# A nanobody against an Spx/MgsR family regulator: eighteen variants, one interface

Consider a binding site that carries both signs of charge within a few residues. The target is an Spx/MgsR family regulatory protein from Aestuariivirga sp., one of a family of bacterial regulators that bind RNA polymerase. The surface in question is a helical stretch with its flanking loops. Lysines 10 and 16 lie in one part of it, aspartate 22 and glutamates 23 and 25 in another, and glutamine 15 and the small glycine 19 sit among them. A binder here has to answer positive and negative groups at once, and still find something to pack against.

Every structure and every binding effect described here is computed; none has been measured.

Target sequence: MTIKLYGLSKCSTCQKATGWLDEHEIKHSFSDVKDNPVTKEQVATWSKSLGGWEKMINKAGYTWRGLPPEKTANLTEAKAVALAVANPSLIRRPLIEHKDGSVTVGFSKKIQDLLA

Starting nanobody sequence: QVQLVESGGGSVQAGGSLRLSCAASGKFSRLKVHGWFRQAPGKEREGVAALNLYDGSTYYADSVKGRFTVSLDNAKNTVYLQMNSLKPEDTALYYCAALFYYDGSMLDSEEYKYWGQGTQVTVSA

In silico complex, binder last:
């Protein structure tokens, strides 16, 4: 099994993650979510693995703030998954599928230690 | 170890042109952040040009803007520095440098981890 990263190629944290993995000779793949649309099944699985949509979706960014209030009110898991599929920039970056099937977001020191 | 190999240095008259090359081989062809630096006798090493391959952005020192161009040949895994309208002030030992990922200023030599051996450029009046 290989490590799979999802994000945006222009995102600096995604660049750091892929470059760090290359430097440490850790086999991985990277998928830009604007070039390779995510599926509802992928996003639902990620949300479940993370412990809910609030752990997956970035509410601090411009994409979230630009959504109409009716689109973001009273989100359920199903609604949040659909919203993220339609607006993949909402997904925290990089989203990482680890070899053991676990999922993380970001590229903190803790995540780097997990990969080492 | 990472292997970066510069070539293309030499002597040229003021107003002339030179093209420097920086080749990386094997797994090191995946280096995505590239910089060119120079050091003249008695001076500190200074940043000249840089290329971020993740997003295609380029950076230049003010002293070389409009005269120097950094580029990549993906087929050869080679980064170039095209130097036009050369001046005696451009005389220096030129180094290519690289990183797998960006973590600071693109023209700050202290940020770069992997270095070539240098190639001499001499510009006579």
């Amino acid at each position: 099994m290989t490590i799979k990263l999802y994000g945006l190629s222009k995102c600096s944290t995604c660049q750091k993650a892929t470059g760090w993995l290359d430097e440490h000779e850790i086999k991985h793949s990277f998928s830009d979510v604007k070039d390779n649309p995510v599926t509802k099944e992928q996003v639902a699985t990620w949300s479940k693995s993370l412990g809910g949509w609030e752990k997956m979706i970035n509410k601090a960014g411009y994409t979230w703030r630009g959504l109409p209030p009716e689109k973001t009110a009273n989100l359920t898991e199903a609604k949040a998954v659909a919203l993220a599929v339609a607006n993949p920039s909402l997904i925290r970056r990089p989203l990482i599928e680890h070899k053991d099937g676990s999922v993380t977001v970001g590229f903190s020191k803790k995540i780097q230690d997990l990969l080492a | 170890q990472v292997q970066l190999v510069e070539s293309g240095g030499g002597s040229v008259q003021a107003g002339g042109s030179l093209r420097l090359s920086c080749a990386a081989s094997g797994k090191f062809s995946r280096l995505k952040v590239h910089g060119w630096f120079r050091q003249a006798p008695g001076k500190e090493r200074e940043g000249v040009a840089a290329l971020n391959l993740y997003d295609g952005s380029t950076y230049y020192a003010d002293s070389v803007k409009g005269r120097f161009t950094v580029s990549l040949d993906n087929a050869k895994n080679t980064v170039y520095l095209q130097m036009n309208s050369l001046k005696p002030e451009d005389t220096a030992l030129y180094y290519c440098a690289a990183l797998f990922y960006y973590d600071g200023s693109m023209l700050d030599s202290e940020e770069y981890k992997y270095w070539g051996q240098g190639t001499q450029v001499t510009v006579s009046a």

Residues are numbered sequentially along each chain. The binder reaches the target through its three variable loops, CDR1 to CDR3. In the starting model, binder Lys27 and Arg30 in CDR1 pair with target Glu25 and Asp22. In CDR2, Tyr54 packs on Gln15 and hydrogen-bonds to the backbone of Gly19, while Asp55 rests on Lys10. In CDR3, Phe100 covers Gly19, Asp22 and Glu23; Tyr101 covers Lys16, Gly19 and Trp20; Lys113 pairs with Glu23, and Tyr114 hydrogen-bonds to it. "The template" means the best design so far, and each variant is compared with it.

1. The binder is changed by three mutations: arginine 30 to phenylalanine, tyrosine 54 to phenylalanine and tyrosine 101 to arginine. In the template these residues serve Asp22, Gln15 with Gly19, and the Lys16–Trp20 stretch. What follows for predicted binding is a severe impairment, so the template stands. The model gives no trustworthy placement for the variant, so its new contacts are unknown. One likely factor is charge: position 30 loses its positive group opposite Asp22, and position 101 gains one near Lys16.

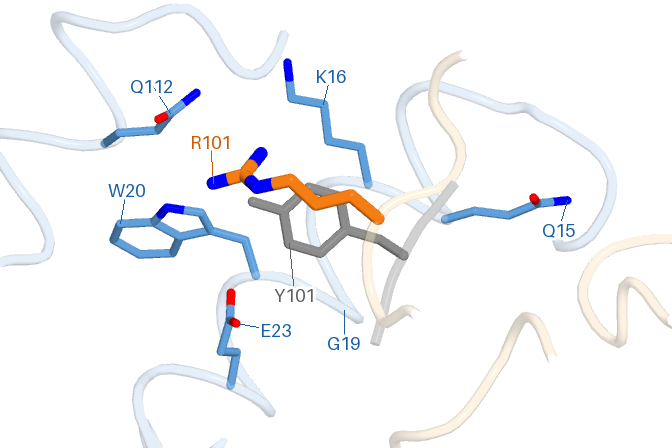
Tyrosine 101 to arginine, laid onto the earlier design's pose, with the old side chain gray, the new one orange and target residues including Lys16, Gly19 and Trp20 blue. Dashes in these pictures mark polar contacts in a single prediction; the text counts only contacts that most of the models share.

2. In the next variant, aspartate 55 becomes histidine and aspartate 103 becomes glutamine. Asp55 packs on target Lys10; Asp103, in CDR3, makes only slight contact with Lys16. The predicted interaction with the target is greatly weakened, and the template is kept. Again the binding arrangement can't be modelled with confidence. Both mutations remove a negative charge near a target lysine, which may be the cost, though the two are not separated.

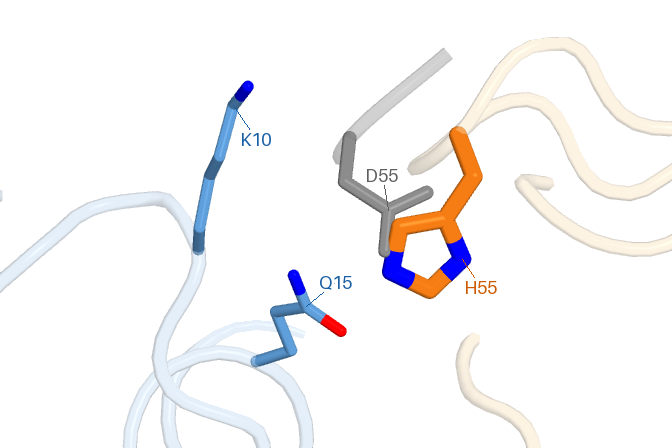
Aspartate 55 to histidine, with target residues Lys10 and Gln15.

3. A change is made at two tyrosines: tyrosine 54 to phenylalanine and tyrosine 114 to isoleucine. The first packs on Gln15 and hydrogen-bonds to the backbone of Gly19; the second hydrogen-bonds to Glu23. The predicted outcome for binding is a steep decline, and neither mutation is carried forward. No dependable complex emerges to show what replaces the old contacts. Neither new side chain can form a hydrogen bond, so the loss of two polar contacts is a reasonable inference.

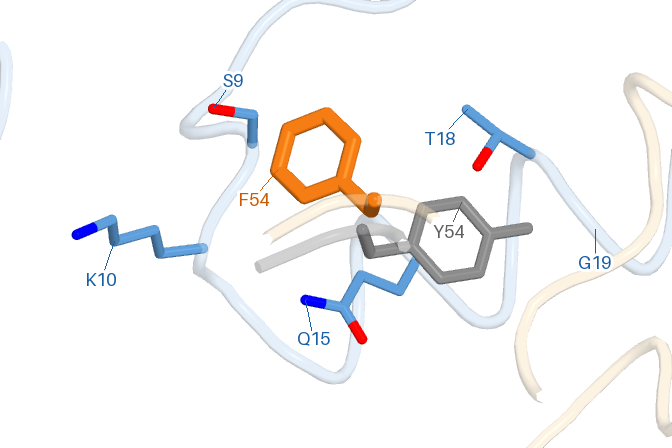
Tyrosine 54 to phenylalanine, laid onto the earlier design's pose, with target residues including Gln15, Thr18 and Gly19.

4. Here the mutations are tyrosine 101 to tryptophan and lysine 113 to asparagine. Tyr101 lies over Lys16, Gly19 and Trp20, and Lys113 forms a salt bridge with Glu23. Predicted affinity for the target worsens sharply; the template remains as it was. The variant's pose is too uncertain to read. Asparagine has no charge to offer Glu23, which probably hurts, while the bulkier tryptophan may fit less well. The pair can't be untangled.

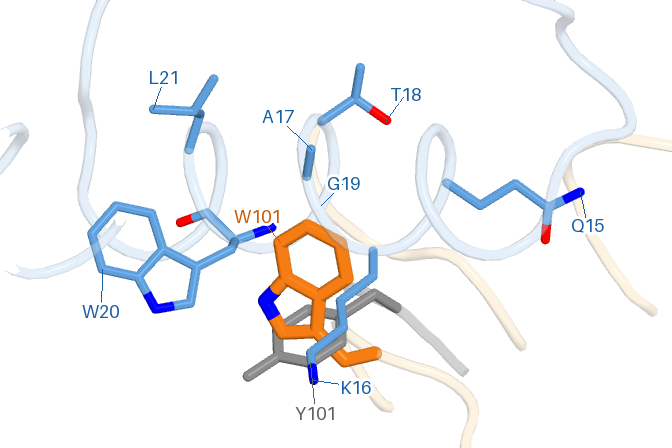
Tyrosine 101 to tryptophan, laid onto the earlier design's pose, with target residues including Lys16, Gly19 and Trp20.

5. Now take arginine 30 to tyrosine together with tyrosine 54 to isoleucine. Arg30 packs on Asp22 and pairs with its charge; Tyr54 holds Gln15 and the Gly19 backbone. With these mutations, the binder is predicted to bind the target much less tightly, and the template is unchanged. The modelling doesn't settle on a believable interface. The likely reason is that tyrosine can't replace the positive charge facing Asp22, and isoleucine offers neither an aromatic ring nor a hydroxyl.

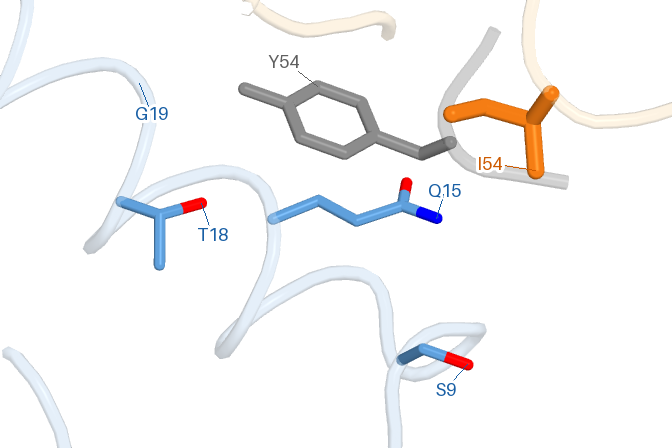
Tyrosine 54 to isoleucine, with target residues Ser9, Gln15, Thr18 and Gly19.

6. The binder is changed by leucine 53 to alanine in CDR2, and by aspartate 103 to proline and methionine 106 to leucine in CDR3. Leu53 and Met106 have no steady contact with the target, and Asp103 only grazes Lys16. What follows is a large predicted impairment, and all three are dropped. Where the variant would sit is unclear. Proline is rigid as well as uncharged, so it may disturb the loop, but the few contacts involved don't explain so large an effect.

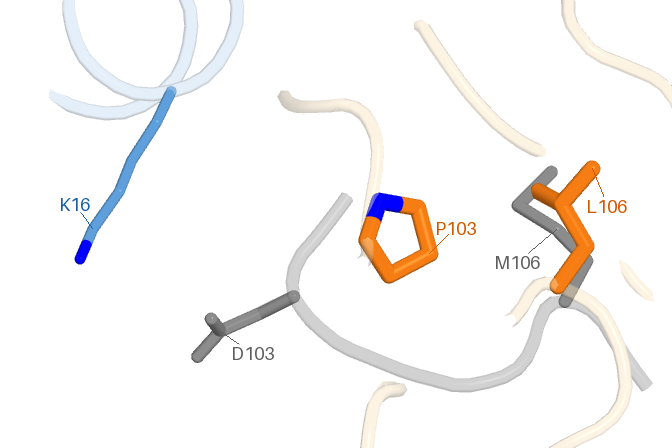
Aspartate 103 to proline and methionine 106 to leucine, with target residue Lys16.

7. In this variant, tyrosine 54 becomes phenylalanine and its neighbor aspartate 55 becomes glutamate. The tyrosine contacts Gln15 and the Gly19 backbone, and the aspartate packs on Lys10. The interaction is predicted to be far weaker, so the template holds. No firm pose is available for the new side chains. Glutamate keeps the negative charge but is longer, and phenylalanine lacks the hydroxyl; either could plausibly unsettle this tight corner.

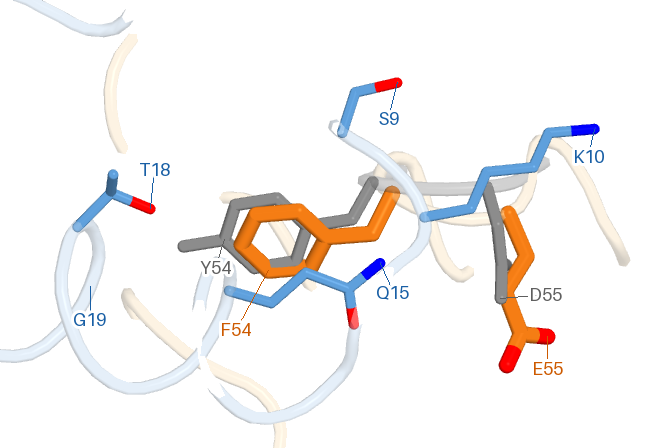
Tyrosine 54 to phenylalanine and aspartate 55 to glutamate, with target residues including Lys10, Gln15 and Gly19.

8. The same two positions change again: tyrosine 54 to serine and aspartate 55 to tyrosine. As before, they serve Gln15 with Gly19, and Lys10. The outcome for binding is predicted to be a marked decline, and the template is retained. The computed complex is not reliable enough to list contacts. Serine keeps a hydroxyl but is much too small to replace the tyrosine ring, and the new tyrosine lacks the charge that suits Lys10. That is an inference about the pair.

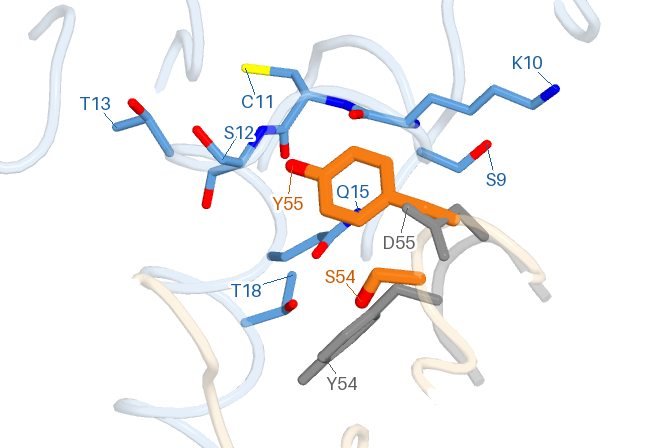
Aspartate 55 to tyrosine and tyrosine 54 to serine, laid onto the earlier design's pose, with target residues including Lys10, Gln15 and Thr18.

9. Three CDR3 mutations come together: leucine 99 to serine, glutamate 110 to serine and glutamate 111 to lysine. None of the original residues has a steady target contact. Predicted affinity nevertheless worsens by a wide margin, and none of the three is kept. The variant yields no convincing binding mode, and the contacts don't account for the result. Perhaps replacing a greasy leucine with a polar serine disturbs the loop's own packing.

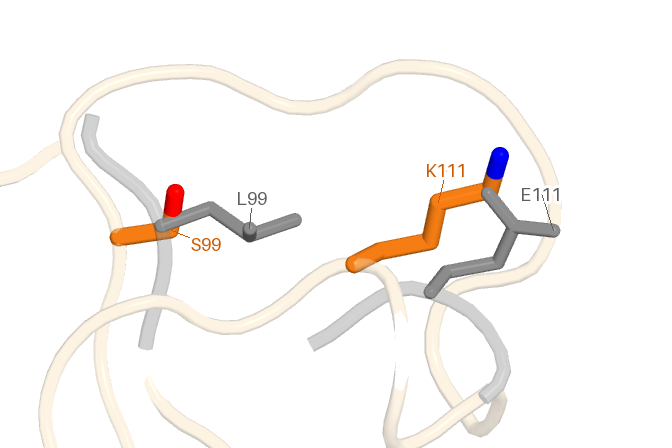
Leucine 99 to serine and glutamate 111 to lysine, with no target residue close enough to be drawn.

10. Next come tyrosine 54 to tryptophan, phenylalanine 100 to lysine and tyrosine 114 to tryptophan. The old residues touch Gln15 and Gly19; Gly19, Asp22 and Glu23; and Glu23. With this set, the binder is predicted to bind far less tightly, and the template stays in place. Its modelled position can't be trusted. Lysine might suit the nearby acids by charge, but it gives up phenylalanine's aromatic surface, which may matter more. The other two changes share any blame.

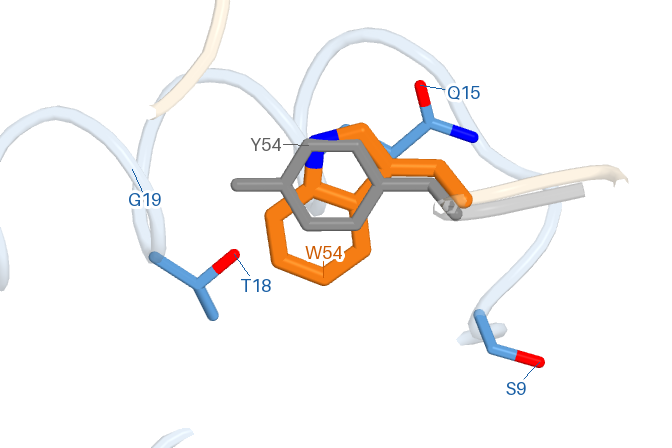
Tyrosine 54 to tryptophan, laid onto the earlier design's pose, with target residues Ser9, Gln15, Thr18 and Gly19.

11. The binder is changed by tyrosine 54 to phenylalanine, aspartate 55 to threonine and phenylalanine 100 to tyrosine. These positions contact Gln15 and Gly19, Lys10, and the Gly19–Glu23 stretch. What follows is again predicted to be a heavy impairment, with no change to the template. The new interface is left unresolved. Threonine has no charge for Lys10 and phenylalanine 54 no hydroxyl for Gly19, two likely losses; the added hydroxyl at position 100 can't be judged separately.

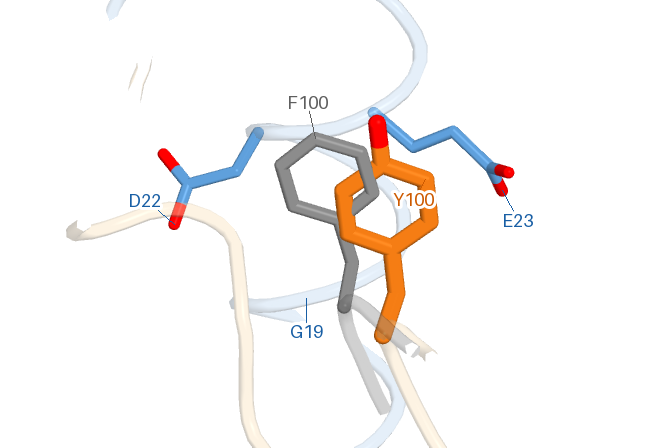
Phenylalanine 100 to tyrosine, laid onto the earlier design's pose, with target residues Gly19, Asp22 and Glu23.

12. In this variant, leucine 53 and leucine 99 both become alanine. Neither leucine has a steady contact with the target. The predicted interaction is strengthened, and both mutations enter the template. The alanines don't touch the target either, and Tyr114 loses its hydrogen bond to Glu23, so the contacts don't explain the gain. Smaller nonpolar side chains may let the loops settle more easily, but that is only a guess.

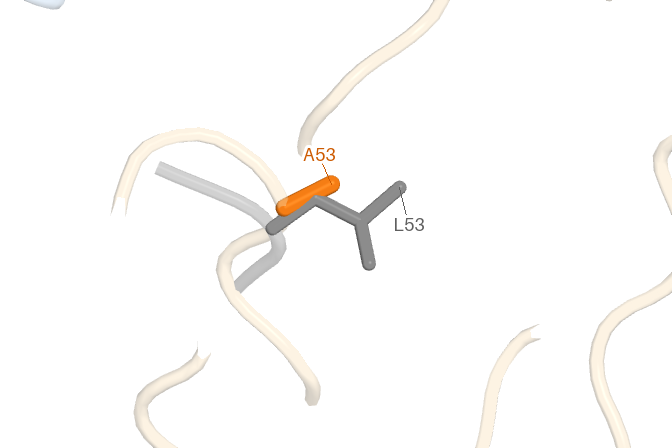
Leucine 53 to alanine, with no target residue close enough to be drawn.

13. A change is made at three positions: asparagine 52 to serine, aspartate 55 to leucine and tyrosine 114 to asparagine. In the current template Asn52 hydrogen-bonds to Gln15, Asp55 packs on Lys10 and hydrogen-bonds to Gln15, and Tyr114 is only marginally in contact with Glu23. The predicted outcome is a drastic decline, and the template is left alone. No credible pose comes back. Leucine can neither answer Lys10's charge nor hydrogen-bond to Gln15, a plausible main loss among the three.

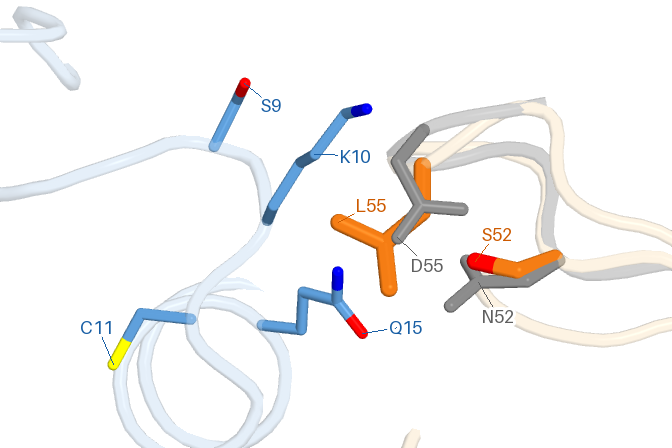
Aspartate 55 to leucine and asparagine 52 to serine, laid onto the earlier design's pose, with target residues Ser9, Lys10, Cys11 and Gln15.

14. Two CDR1 mutations follow: phenylalanine 28 to glycine and arginine 30 to lysine. In the current template neither residue holds a steady target contact. Predicted affinity for the target improves, and both mutations are carried forward. Lys30 now packs on Asp22, while Gly28 stays clear of the target. A positive side chain beside an acid is sensible chemistry, though the glycine may contribute too.

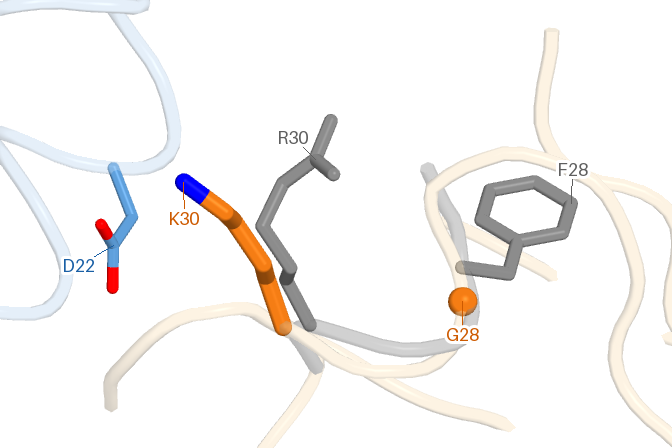
Arginine 30 to lysine and phenylalanine 28 to glycine, with target residue Asp22.

15. In CDR3, serine 105 becomes aspartate and methionine 106 becomes glycine. Both positions lie away from the target. With these mutations, the binder is predicted to bind much less tightly, and the template is not updated. The new residues make no steady contact either, so the interface offers no direct explanation. One possibility is that another negative charge is unwelcome in a loop already rich in acids.

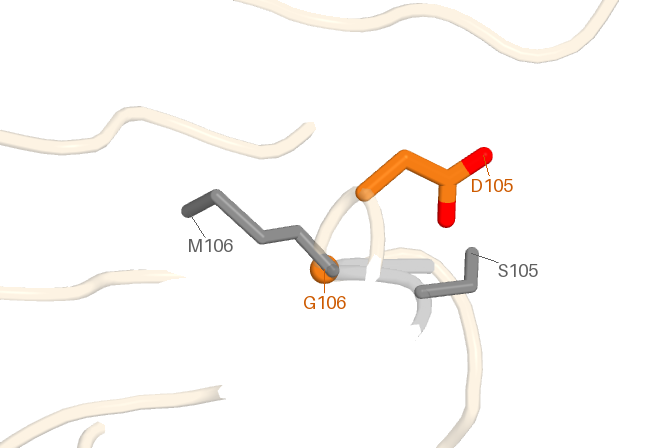
Serine 105 to aspartate and methionine 106 to glycine, with the old binder laid onto the new pose and no target residue close enough to be drawn.

16. The binder is changed by tyrosine 101 to serine and aspartate 103 to isoleucine. Tyr101 packs on Lys16, Gly19 and Trp20; Asp103 now packs on Lys16 and forms a salt bridge with it. What follows is a profound predicted impairment, and the template survives intact. The variant has no well-defined placement. Serine is too small to cover what tyrosine covers, and isoleucine can't pair with a lysine, so both changes probably cost something.

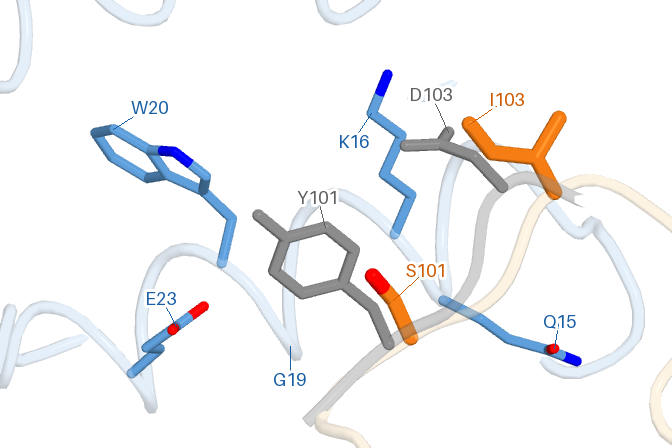
Tyrosine 101 to serine and aspartate 103 to isoleucine, with target residues including Lys16, Gly19 and Trp20.

17. This variant combines serine 105 to aspartate, methionine 106 to glycine and glutamate 111 to lysine. None of the three original residues steadily touches the target. The interaction is predicted to be strengthened, and all three join the template. They remain off the interface, but contacts shift elsewhere: Lys27 packs on Glu25, Asp55 on Lys10 and Tyr101 on Gln15, while Tyr101 leaves Gly19 and Trp20, and Asp103 no longer packs on Lys16. Compared with variant 15, only lysine 111 is new, so it makes the difference in this setting, perhaps by offsetting the loop's negative charge.

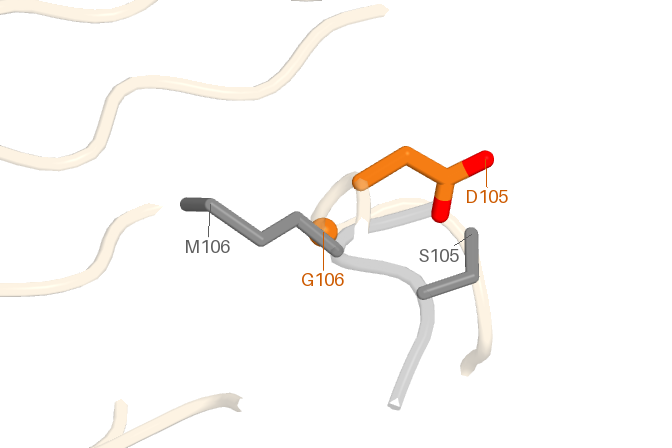
Serine 105 to aspartate and methionine 106 to glycine, with the old binder laid onto the new pose and no target residue close enough to be drawn.

18. Here the mutations are tyrosine 54 to phenylalanine and tyrosine 101 to methionine. Tyr54 packs on Gln15 and Thr18 and hydrogen-bonds to the Gly19 backbone; Tyr101 packs on Gln15 and Lys16. The outcome for binding is predicted to be a severe decline, and neither is adopted. This time contacts can be read: Phe54 keeps only Gln15, while Met101 reaches Lys16, Gly19 and Trp20. The missing hydroxyl at position 54 is a likely part of the loss, since methionine still finds neighbors.

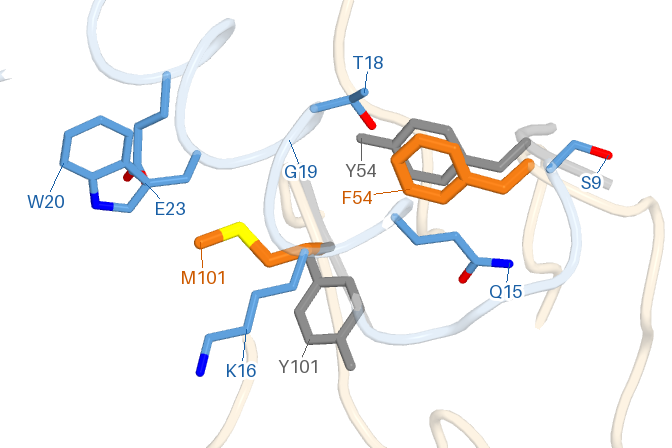
Tyrosine 101 to methionine and tyrosine 54 to phenylalanine, with target residues including Gln15, Thr18 and Gly19.

The best design overall is therefore variant 17. It carries seven mutations from the start: phenylalanine 28 to glycine, arginine 30 to lysine, leucines 53 and 99 to alanine, serine 105 to aspartate, methionine 106 to glycine and glutamate 111 to lysine. It is predicted to bind far better than the starting design, with moderate confidence in its interface.

Final nanobody sequence: QVQLVESGGGSVQAGGSLRLSCAASGKGSKLKVHGWFRQAPGKEREGVAALNAYDGSTYYADSVKGRFTVSLDNAKNTVYLQMNSLKPEDTALYYCAAAFYYDGDGLDSEKYKYWGQGTQVTVSA

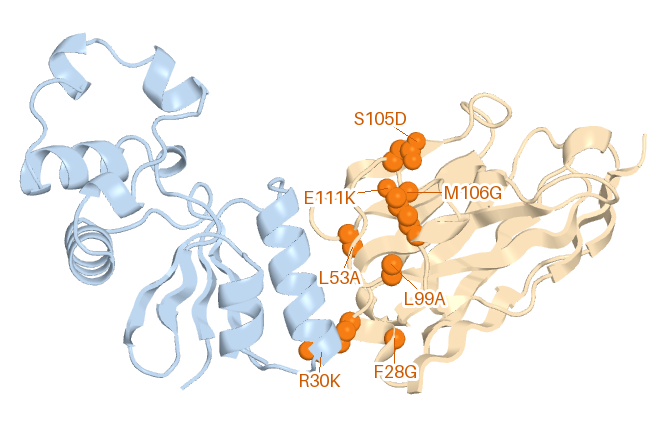
The whole final complex, with the target pale blue, the binder pale orange and the side chains that differ from the start shown as orange spheres.

So what does this target want from a binder? The predictions favor positive side chains facing its acids: Lys27 to Glu25, Lys30 to Asp22, Lys113 to Glu23. At position 30, lysine is accepted, whereas the uncharged phenylalanine and tyrosine appear only in failing combinations.

In CDR2, they favor tyrosine at 54, which offers both a ring and a hydroxyl to Gln15, Thr18 and Gly19. Phenylalanine, isoleucine, serine and tryptophan all fail there, though never tested alone. Beside it, Asp55 suits Lys10 and Gln15; histidine, glutamate, threonine, tyrosine and leucine all fare badly, again always in company. Asn52 adds a hydrogen bond to Gln15.

In CDR3, the predictions favor an aromatic pair, Phe100 over Gly19, Asp22 and Glu23, and Tyr101 over Gln15 and Lys16. No tested substitute at either position succeeds, but partner mutations cloud every case. Tyr114's hydrogen bond seems dispensable, since binding is predicted to improve without it.

What to avoid, then, is stripping charge or hydrogen-bonding groups from these contact positions. Away from the contacts, smaller side chains can help, but not freely: aspartate 105 with glycine 106 is predicted to help only when lysine 111 comes too. Residues that never touch the target still deserve testing in combination.